# Mutating a nanobody against DNA polymerase III subunit chi

The target is bacterial DNA polymerase III subunit chi: MAEVDFYVLEGDPPPDPQQFVCRLLDTVHRRGGEVHVHVADEAAAHALDARLWSFSAGSFVPHRLVGMPGRAPVWIGWQPPAQPGEVLLNLADEVPHFFSGFRRVLELVPADPPGRDRARARYRFYRERGYPLRQHTFGGGA

The starting nanobody, numbered sequentially along its chain: DVQLQASGGGSVQAGGSLRLSCVASQNLSSFKMMGWYRQVPGSQRERVALIYKKYTFYAGSVEGRFTISRDNAKNSIYLQMNNLKPEDSAVYYCRAGRGGSYWGQGTQVTVSS

In silico complex, binder last:
Amino acid sequence: MAEVDFYVLEGDPPPDPQQFVCRLLDTVHRRGGEVHVHVADEAAAHALDARLWSFSAGSFVPHRLVGMPGRAPVWIGWQPPAQPGEVLLNLADEVPHFFSGFRRVLELVPADPPGRDRARARYRFYRERGYPLRQHTFGGGA
Amino acid sequence: DVQLQASGGGSVQAGGSLRLSCVASQNLSSFKMMGWYRQVPGSQRERVALIYKKYTFYAGSVEGRFTISRDNAKNSIYLQMNNLKPEDSAVYYCRAGRGGSYWGQGTQVTVSS
Repeated sequence: MAEVDFYVLEGDPPPDPQQFVCRLLDTVHRRGGEVHVHVADEAAAHALDARLWSFSAGSFVPHRLVGMPGRAPVWIGWQPPAQPGEVLLNLADEVPHFFSGFRRVLELVPADPPGRDRARARYRFYRERGYPLRQHTFGGGA
Repeated sequence: DVQLQASGGGSVQAGGSLRLSCVASQNLSSFKMMGWYRQVPGSQRERVALIYKKYTFYAGSVEGRFTISRDNAKNSIYLQMNNLKPEDSAVYYCRAGRGGSYWGQGTQVTVSS
């Protein structure tokens, strides 16, 4: 059964979502296993790919786009993966239908009202189906 | 603590080659991640090449020209730099560790046209 962690961004100003994602991936991949990052489309995948390579001077997050040869601790894709996995980071608007193939699902709650509404819908999806849920709050100034 | 000693820098004309070496004070077999970074004065350090387990990764600007490798028997990490360009001029740093926590001192690479 998948365990779901919601990462809630808040504060004034709130943390930058892209920077937070990069730091989260840096933390998570160091614990071992592979992380699959699900994004909305190919353009979003390329944007994250570029950002992960350069988000900080000390960054050390090896990653690949799905379809590239080899192995990496972090994979980025916008389509259903061929195989189940250990950790899914969902950066798409809806819960992907393949989420239950992962032992952990990481969800992001951005600070903007439309993004919060979509995240609230994803939270209800998991809650109504009885998945274990945990919530972690991060504030820029609070 | 792990100490990393980088060497092999120097001056070379464009189109030339250099091989950087980085010797670790501990056995490399326990390290999952190793890499080379470079820095031009006034800029942030940029990632050039990584080893993760047995797989390699490169910045787009050096792919096809640079090769990162390691030799566990010599506790060493290498960066073979071919077809060097003036924009490759920088101080090069090696990095390694279980989480990549240790840095070597820099070695200067200067490529003249």

Every structure and binding outcome here is a computed prediction, not a measurement.

## The binder's CDR loops

Round 1 makes the mutation M33Y in CDR1. The parent, meaning the best design so far, is the starting nanobody. It has no reliably modelled position on the target, so Met33 has no known partners. With M33Y, predicted affinity is about the same. The variant cannot be placed reliably either, and the parent stays.

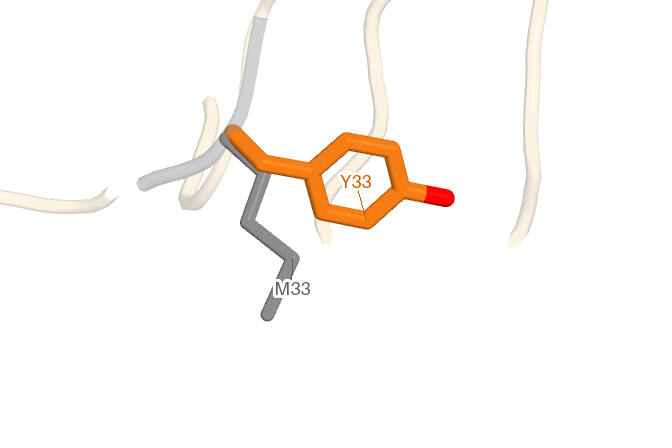
M33Y with the old binder laid onto the new pose, the old side chain gray and the new one orange; target residues, blue in these close-ups, are too distant to be drawn. Dashes in these pictures mark polar contacts in a single prediction; the discussion ignores those that don't recur across predictions.

Round 2 tries M34I, replacing the neighbouring CDR1 methionine, whose contacts are also unknown. The predicted result is no real difference. Swapping a flexible hydrophobic side chain for a branched one leaves the binding mode unresolved, and the mutation is not kept.

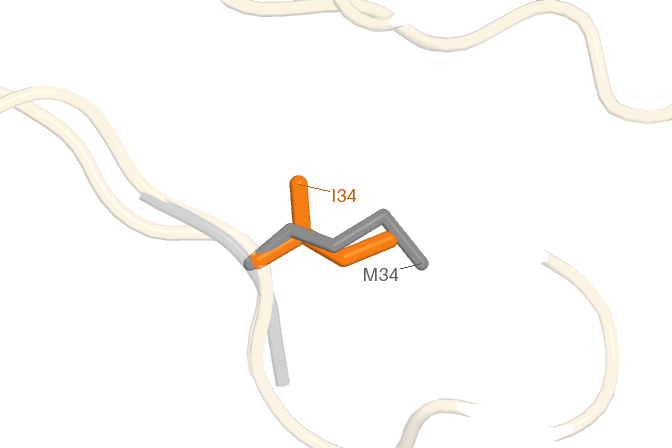
M34I with the old binder laid onto the new pose and no target residue near enough to draw.

Round 3 brings L50E to CDR2, where Leu50 has no assigned partner. Predicted affinity for the target worsens. A negative charge may be unwelcome here, but there is no dependable complex to test that idea against. Leu50 stays.

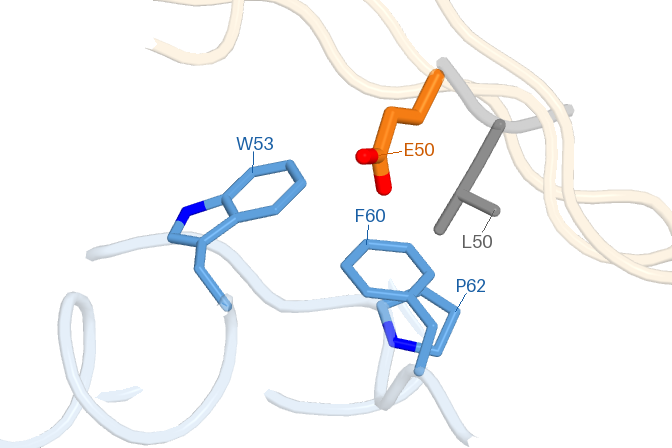
L50E beside the target's Trp53, Phe60 and Pro62.

Round 4 tests R95I in CDR3, replacing a charged residue of unknown role with a hydrophobic one. Carrying R95I, the binder is predicted to bind much like the parent, which is retained. Since neither docks convincingly, the tie says little about what Arg95 could do in a formed interface.

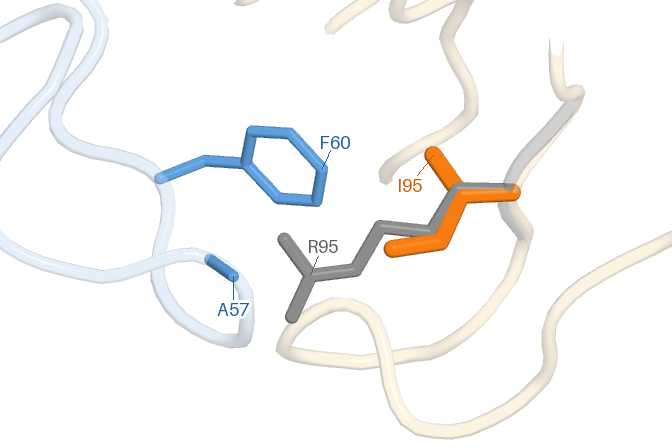
R95I near the target's Ala57 and Phe60, with the old binder laid onto the new pose.

Round 5 pairs Y52V with F57W, shrinking one CDR2 aromatic and enlarging another. Neither old residue has established contacts. Together the mutations lower predicted affinity and are dropped. The placement remains uncertain, and the loss cannot be assigned to either one.

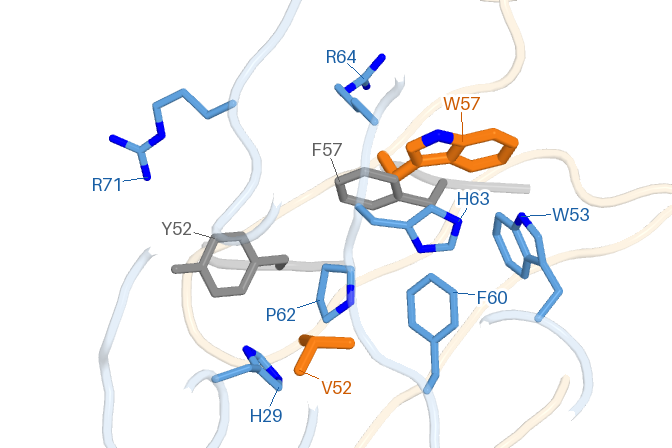
Y52V and F57W with the target's His29, Trp53, Phe60, Pro62, His63, Arg64 and Arg71.

Round 6 introduces Y55E in CDR2, where Tyr55 likewise has no known partner. The prediction is a large gain in affinity, and the binder now settles into a well-defined position. Glu55 forms a salt bridge with the target's Arg64, lies against Gly70 and Arg71, and hydrogen bonds to the Arg71 backbone. A carboxylate complements this arginine-rich patch as tyrosine cannot, which probably anchors the loop. The Y55E variant becomes the parent.

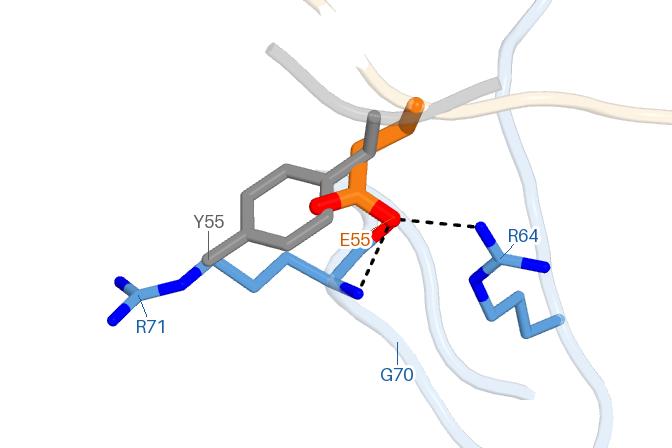
Y55E beside the target's Arg64, Gly70 and Arg71.

## Around the target's Phe60 and Arg64

Round 7 combines E55L and R95Q. In the parent, Glu55 bridges to the target's Arg64, and Arg95 hydrogen bonds to the backbone of the target's Gly58. Predicted affinity falls, and the pair is discarded.

Leu55 touches the target's Arg71 and Ala72 but can form neither the salt bridge nor the side-chain hydrogen bond, and Gln95 finds no lasting partner. A new contact between the binder's Met33 and the target's Pro62 apparently does not compensate. The lost polar interactions are the likely cause, though the two mutations' shares cannot be separated.

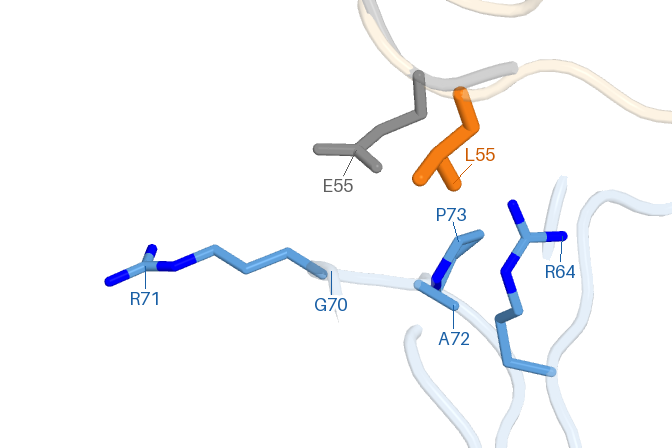
E55L with the target's Arg64, Gly70, Arg71, Ala72 and Pro73.

Round 8 makes F57L alone. The binder's Phe57, in CDR2, rests against the target's Trp53, Phe60, Pro62 and Arg64. Carrying F57L, the binder is predicted to bind far worse than the parent, and it loses its defined position. Leucine is hydrophobic too, but it probably lacks the broad, flat face needed to cover this surface. Phe57 stays.

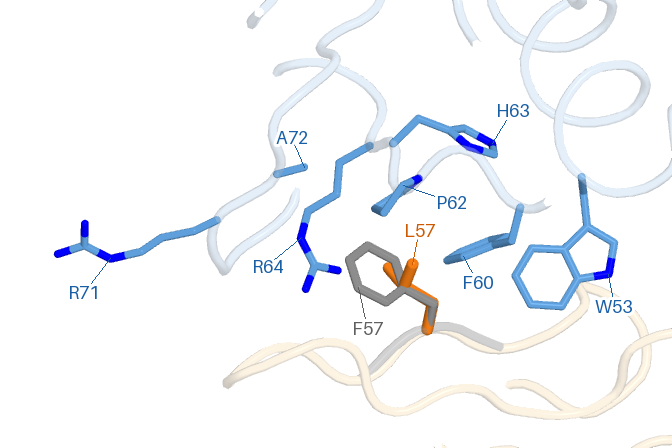
F57L laid onto the parent's pose, with the target's Trp53, Phe60, Pro62, His63, Arg64, Arg71 and Ala72.

Round 9 tries T56P in CDR2, where Thr56 uses its backbone to hydrogen bond to the target's Arg64. The mutation leaves predicted affinity essentially unchanged. Pro56 keeps that bond, presumably through its carbonyl, since proline has no backbone NH to donate. The binder's Phe57 also reaches the target's Ala72. A main-chain interaction can survive a change of side chain, which may explain the tie. The parent keeps Thr56.

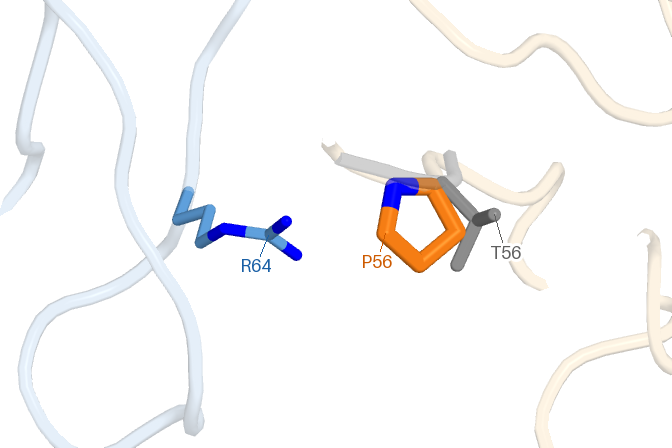
T56P next to the target's Arg64.

Round 10 tests L50R, replacing a leucine that sits against the target's Phe60. The predicted result is a large loss of affinity, so Leu50 is retained.

Arg50 still touches Phe60, but other contacts disappear: the binder's Met33 leaves Phe60, its framework Arg47 loses a hydrogen bond to the target's Ala57 backbone, and its Thr56 loses the bond to Arg64. A long, charged side chain seems to disrupt the surrounding fit. Glutamate also fared worse in round 3, which suggests that this position prefers to be nonpolar.

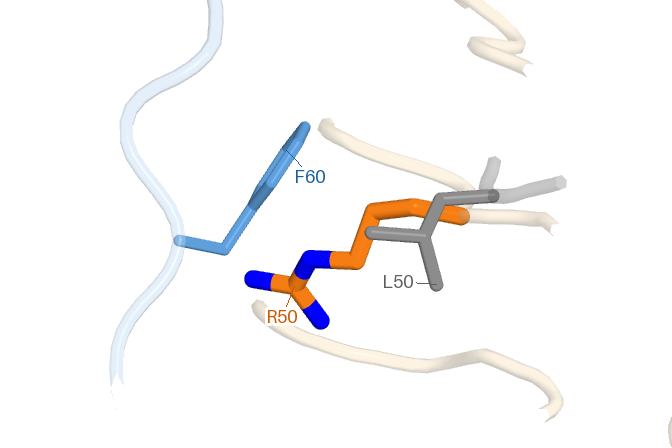
L50R against the target's Phe60.

## CDR1 and CDR2 around the target's Pro62

Round 11 returns to M33Y, this time in a parent carrying Glu55, where Met33 touches the target's Phe60. Predicted affinity improves, and the variant becomes the parent.

Tyr33 lies against the target's Phe60 and Pro62 and hydrogen bonds to His29, on a helix. The binder's Tyr52 gains contact with Pro73, and its Phe57 with His63 and Ala72, although its Arg47 gives up the bond to the target's Ala57. Tyrosine probably helps by offering both a ring and a polar tip. The same mutation made no difference in round 1, so its benefit seems to depend on the binder already being anchored.

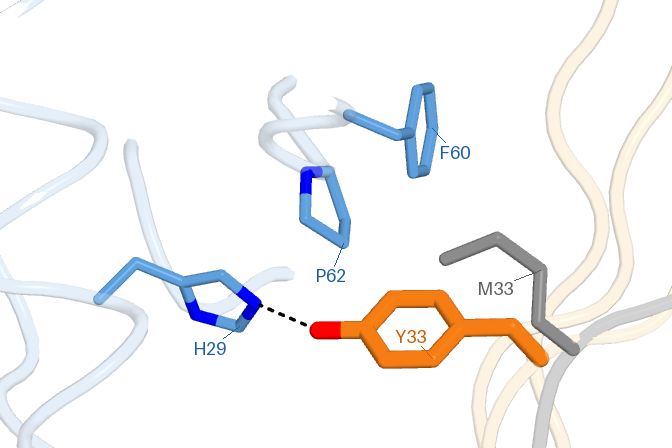
M33Y with the target's His29, Phe60 and Pro62.

Round 12 makes Y52L in CDR2, where Tyr52 contacts the target's His29, Pro62 and Pro73. Carrying Y52L, the binder is predicted to bind far worse than the parent, which stays. Leu52 only grazes Pro62. The binder's Tyr33 loses its hydrogen bond to His29, and its Phe57 loses touch with His63 and Ala72. The ring at position 52 therefore seems to support its neighbours as well as making contacts of its own.

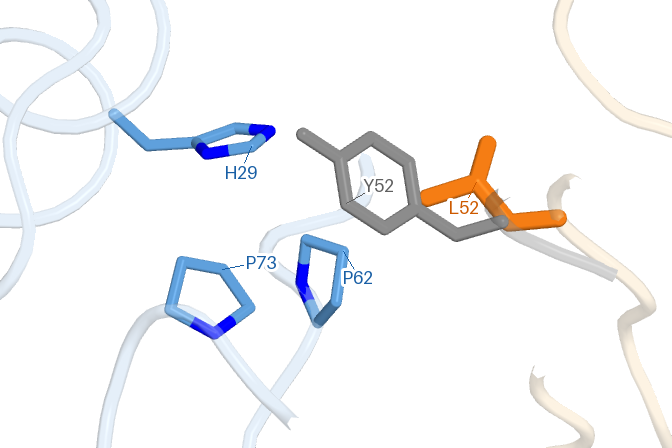
Y52L with the target's His29, Pro62 and Pro73.

Round 13 tries F57H. The binder's Phe57 now spans the target's Trp53, Phe60, Pro62, His63, Arg64 and Ala72. The mutation sharply reduces predicted affinity, and the complex can no longer be modelled reliably. Histidine keeps a flat ring, but a smaller and more polar one. Taken with the leucine result, this suggests that the site needs both ring area and hydrophobicity. Phe57 stays.

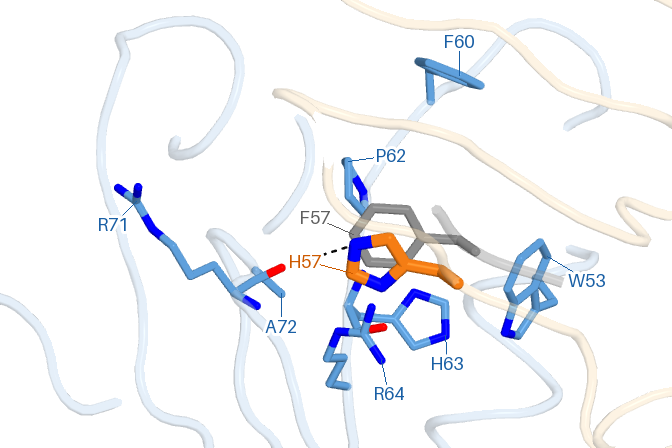
F57H with the target's Trp53, Phe60, Pro62, His63, Arg64, Arg71 and Ala72.

Round 14 tests Y52F, removing only the hydroxyl from the binder residue that meets the target's His29, Pro62 and Pro73. The prediction is no real change in affinity. Phe52 keeps the same partners, so the ring, which leucine lacked, appears to matter much more than the hydroxyl. With nothing gained, the parent keeps Tyr52.

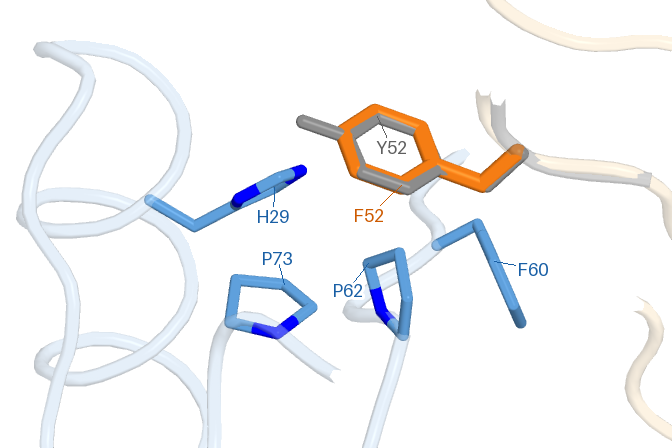
Y52F with the target's His29, Phe60, Pro62 and Pro73.

## The CDR2 and CDR3 contacts

Round 15 introduces E55R, reversing the charge of the binder residue that pairs with the target's Arg64 and bonds to the Arg71 backbone. Predicted affinity drops steeply, and the binder no longer has a dependable placement. Arg55 would bring positive charge to a patch that is already positive, so repulsion probably adds to the loss of the salt bridge. Glu55 stays.

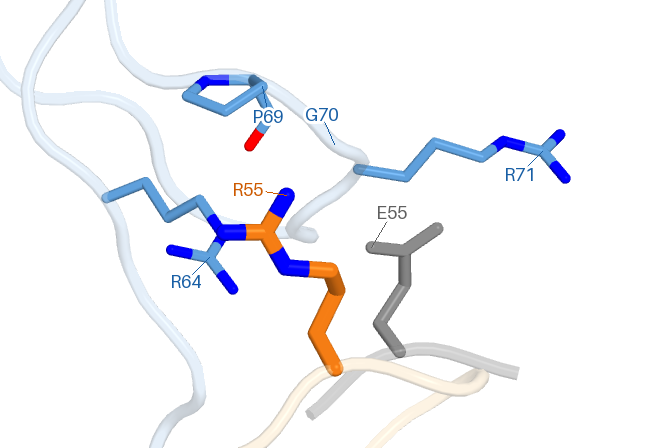
E55R with the target's Arg64, Pro69, Gly70 and Arg71.

Round 16 combines F57L with A59V in CDR2. The binder's Phe57 covers the surface around the target's Phe60 and Pro62, and both it and Ala59 touch the target's Trp53. The double mutant is predicted to bind far worse than the parent and is set aside, again with no clear binding mode. F57L alone did similar damage in round 8, so it could account for the result. The extra bulk of Val59 brings no rescue, but its own effect is unknown.

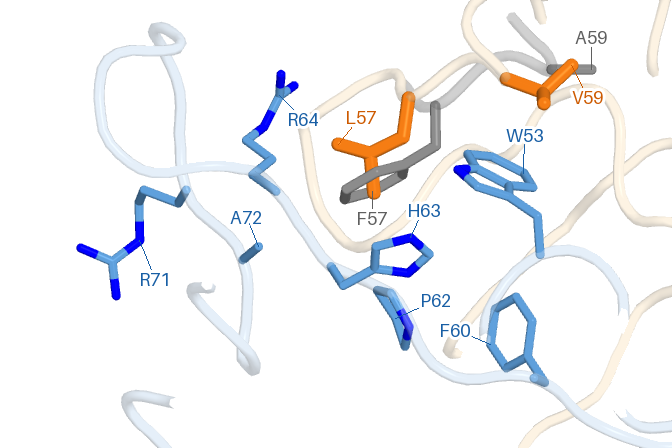
F57L and A59V with the target's Trp53, Phe60, Pro62, His63, Arg64, Arg71 and Ala72.

Round 17 pairs G97E with S101A in CDR3, where neither Gly97 nor Ser101 makes a persistent contact with the target. Together they raise predicted affinity, and both are carried forward. Glu97 forms a salt bridge with the target's Arg30, on the same helix as His29, while Ala101 makes no steady contact. The new charge pair is a plausible explanation, but neither mutation is tested alone, so an indirect contribution from Ala101 remains possible.

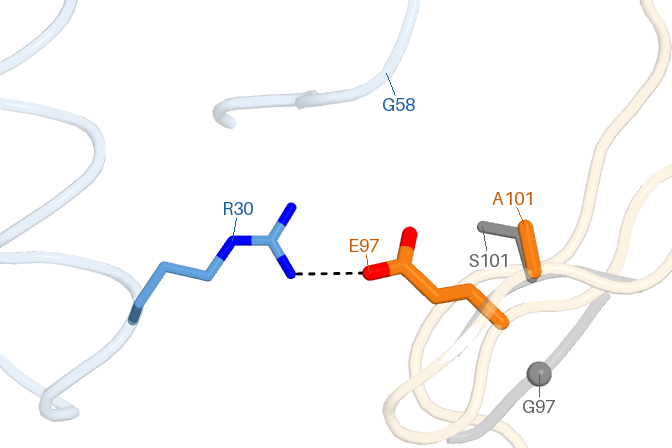
G97E and S101A with the target's Arg30 and Gly58.

## The interface as a whole

The best design carries M33Y, Y55E, G97E and S101A. It has a confidently modelled interface and is predicted to bind far better than the starting nanobody.

Its sequence is: DVQLQASGGGSVQAGGSLRLSCVASQNLSSFKYMGWYRQVPGSQRERVALIYKKETFYAGSVEGRFTISRDNAKNSIYLQMNNLKPEDSAVYYCRAERGGAYWGQGTQVTVSS

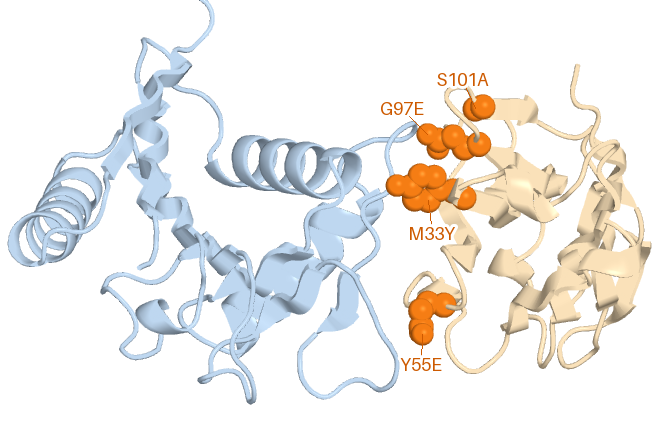
The whole final complex, with the target pale blue, the binder pale orange and the side chains that differ from the start shown as orange spheres.

The predictions favor a nonpolar, largely aromatic cluster over the target's Trp53, Phe60 and Pro62. Binder position 57 does best as phenylalanine, and position 52 needs a ring, with tyrosine and phenylalanine serving about equally. Position 50 suits leucine, while tyrosine at 33 adds a hydrogen bond to the target's His29.

Around that cluster, the predictions favor acidic side chains facing the target's arginines. Glu55 opposite Arg64 is the clearest case, and Glu97 opposite Arg30 is a likely second. The binder's Thr56 bonds to Arg64 through its main chain, and that position tolerates proline. The binder's Arg95 bonds to the backbone of the target's Gly58, its Arg47 to the backbone of the target's Trp53, Ser56 and Ser59, and its Ala59 touches Trp53, though the value of these contacts is not isolated.

The changes to avoid, by these predictions, are a charge of either sign at binder position 50, leucine at 52, leucine or histidine at 57, and loss or reversal of the negative charge at 55.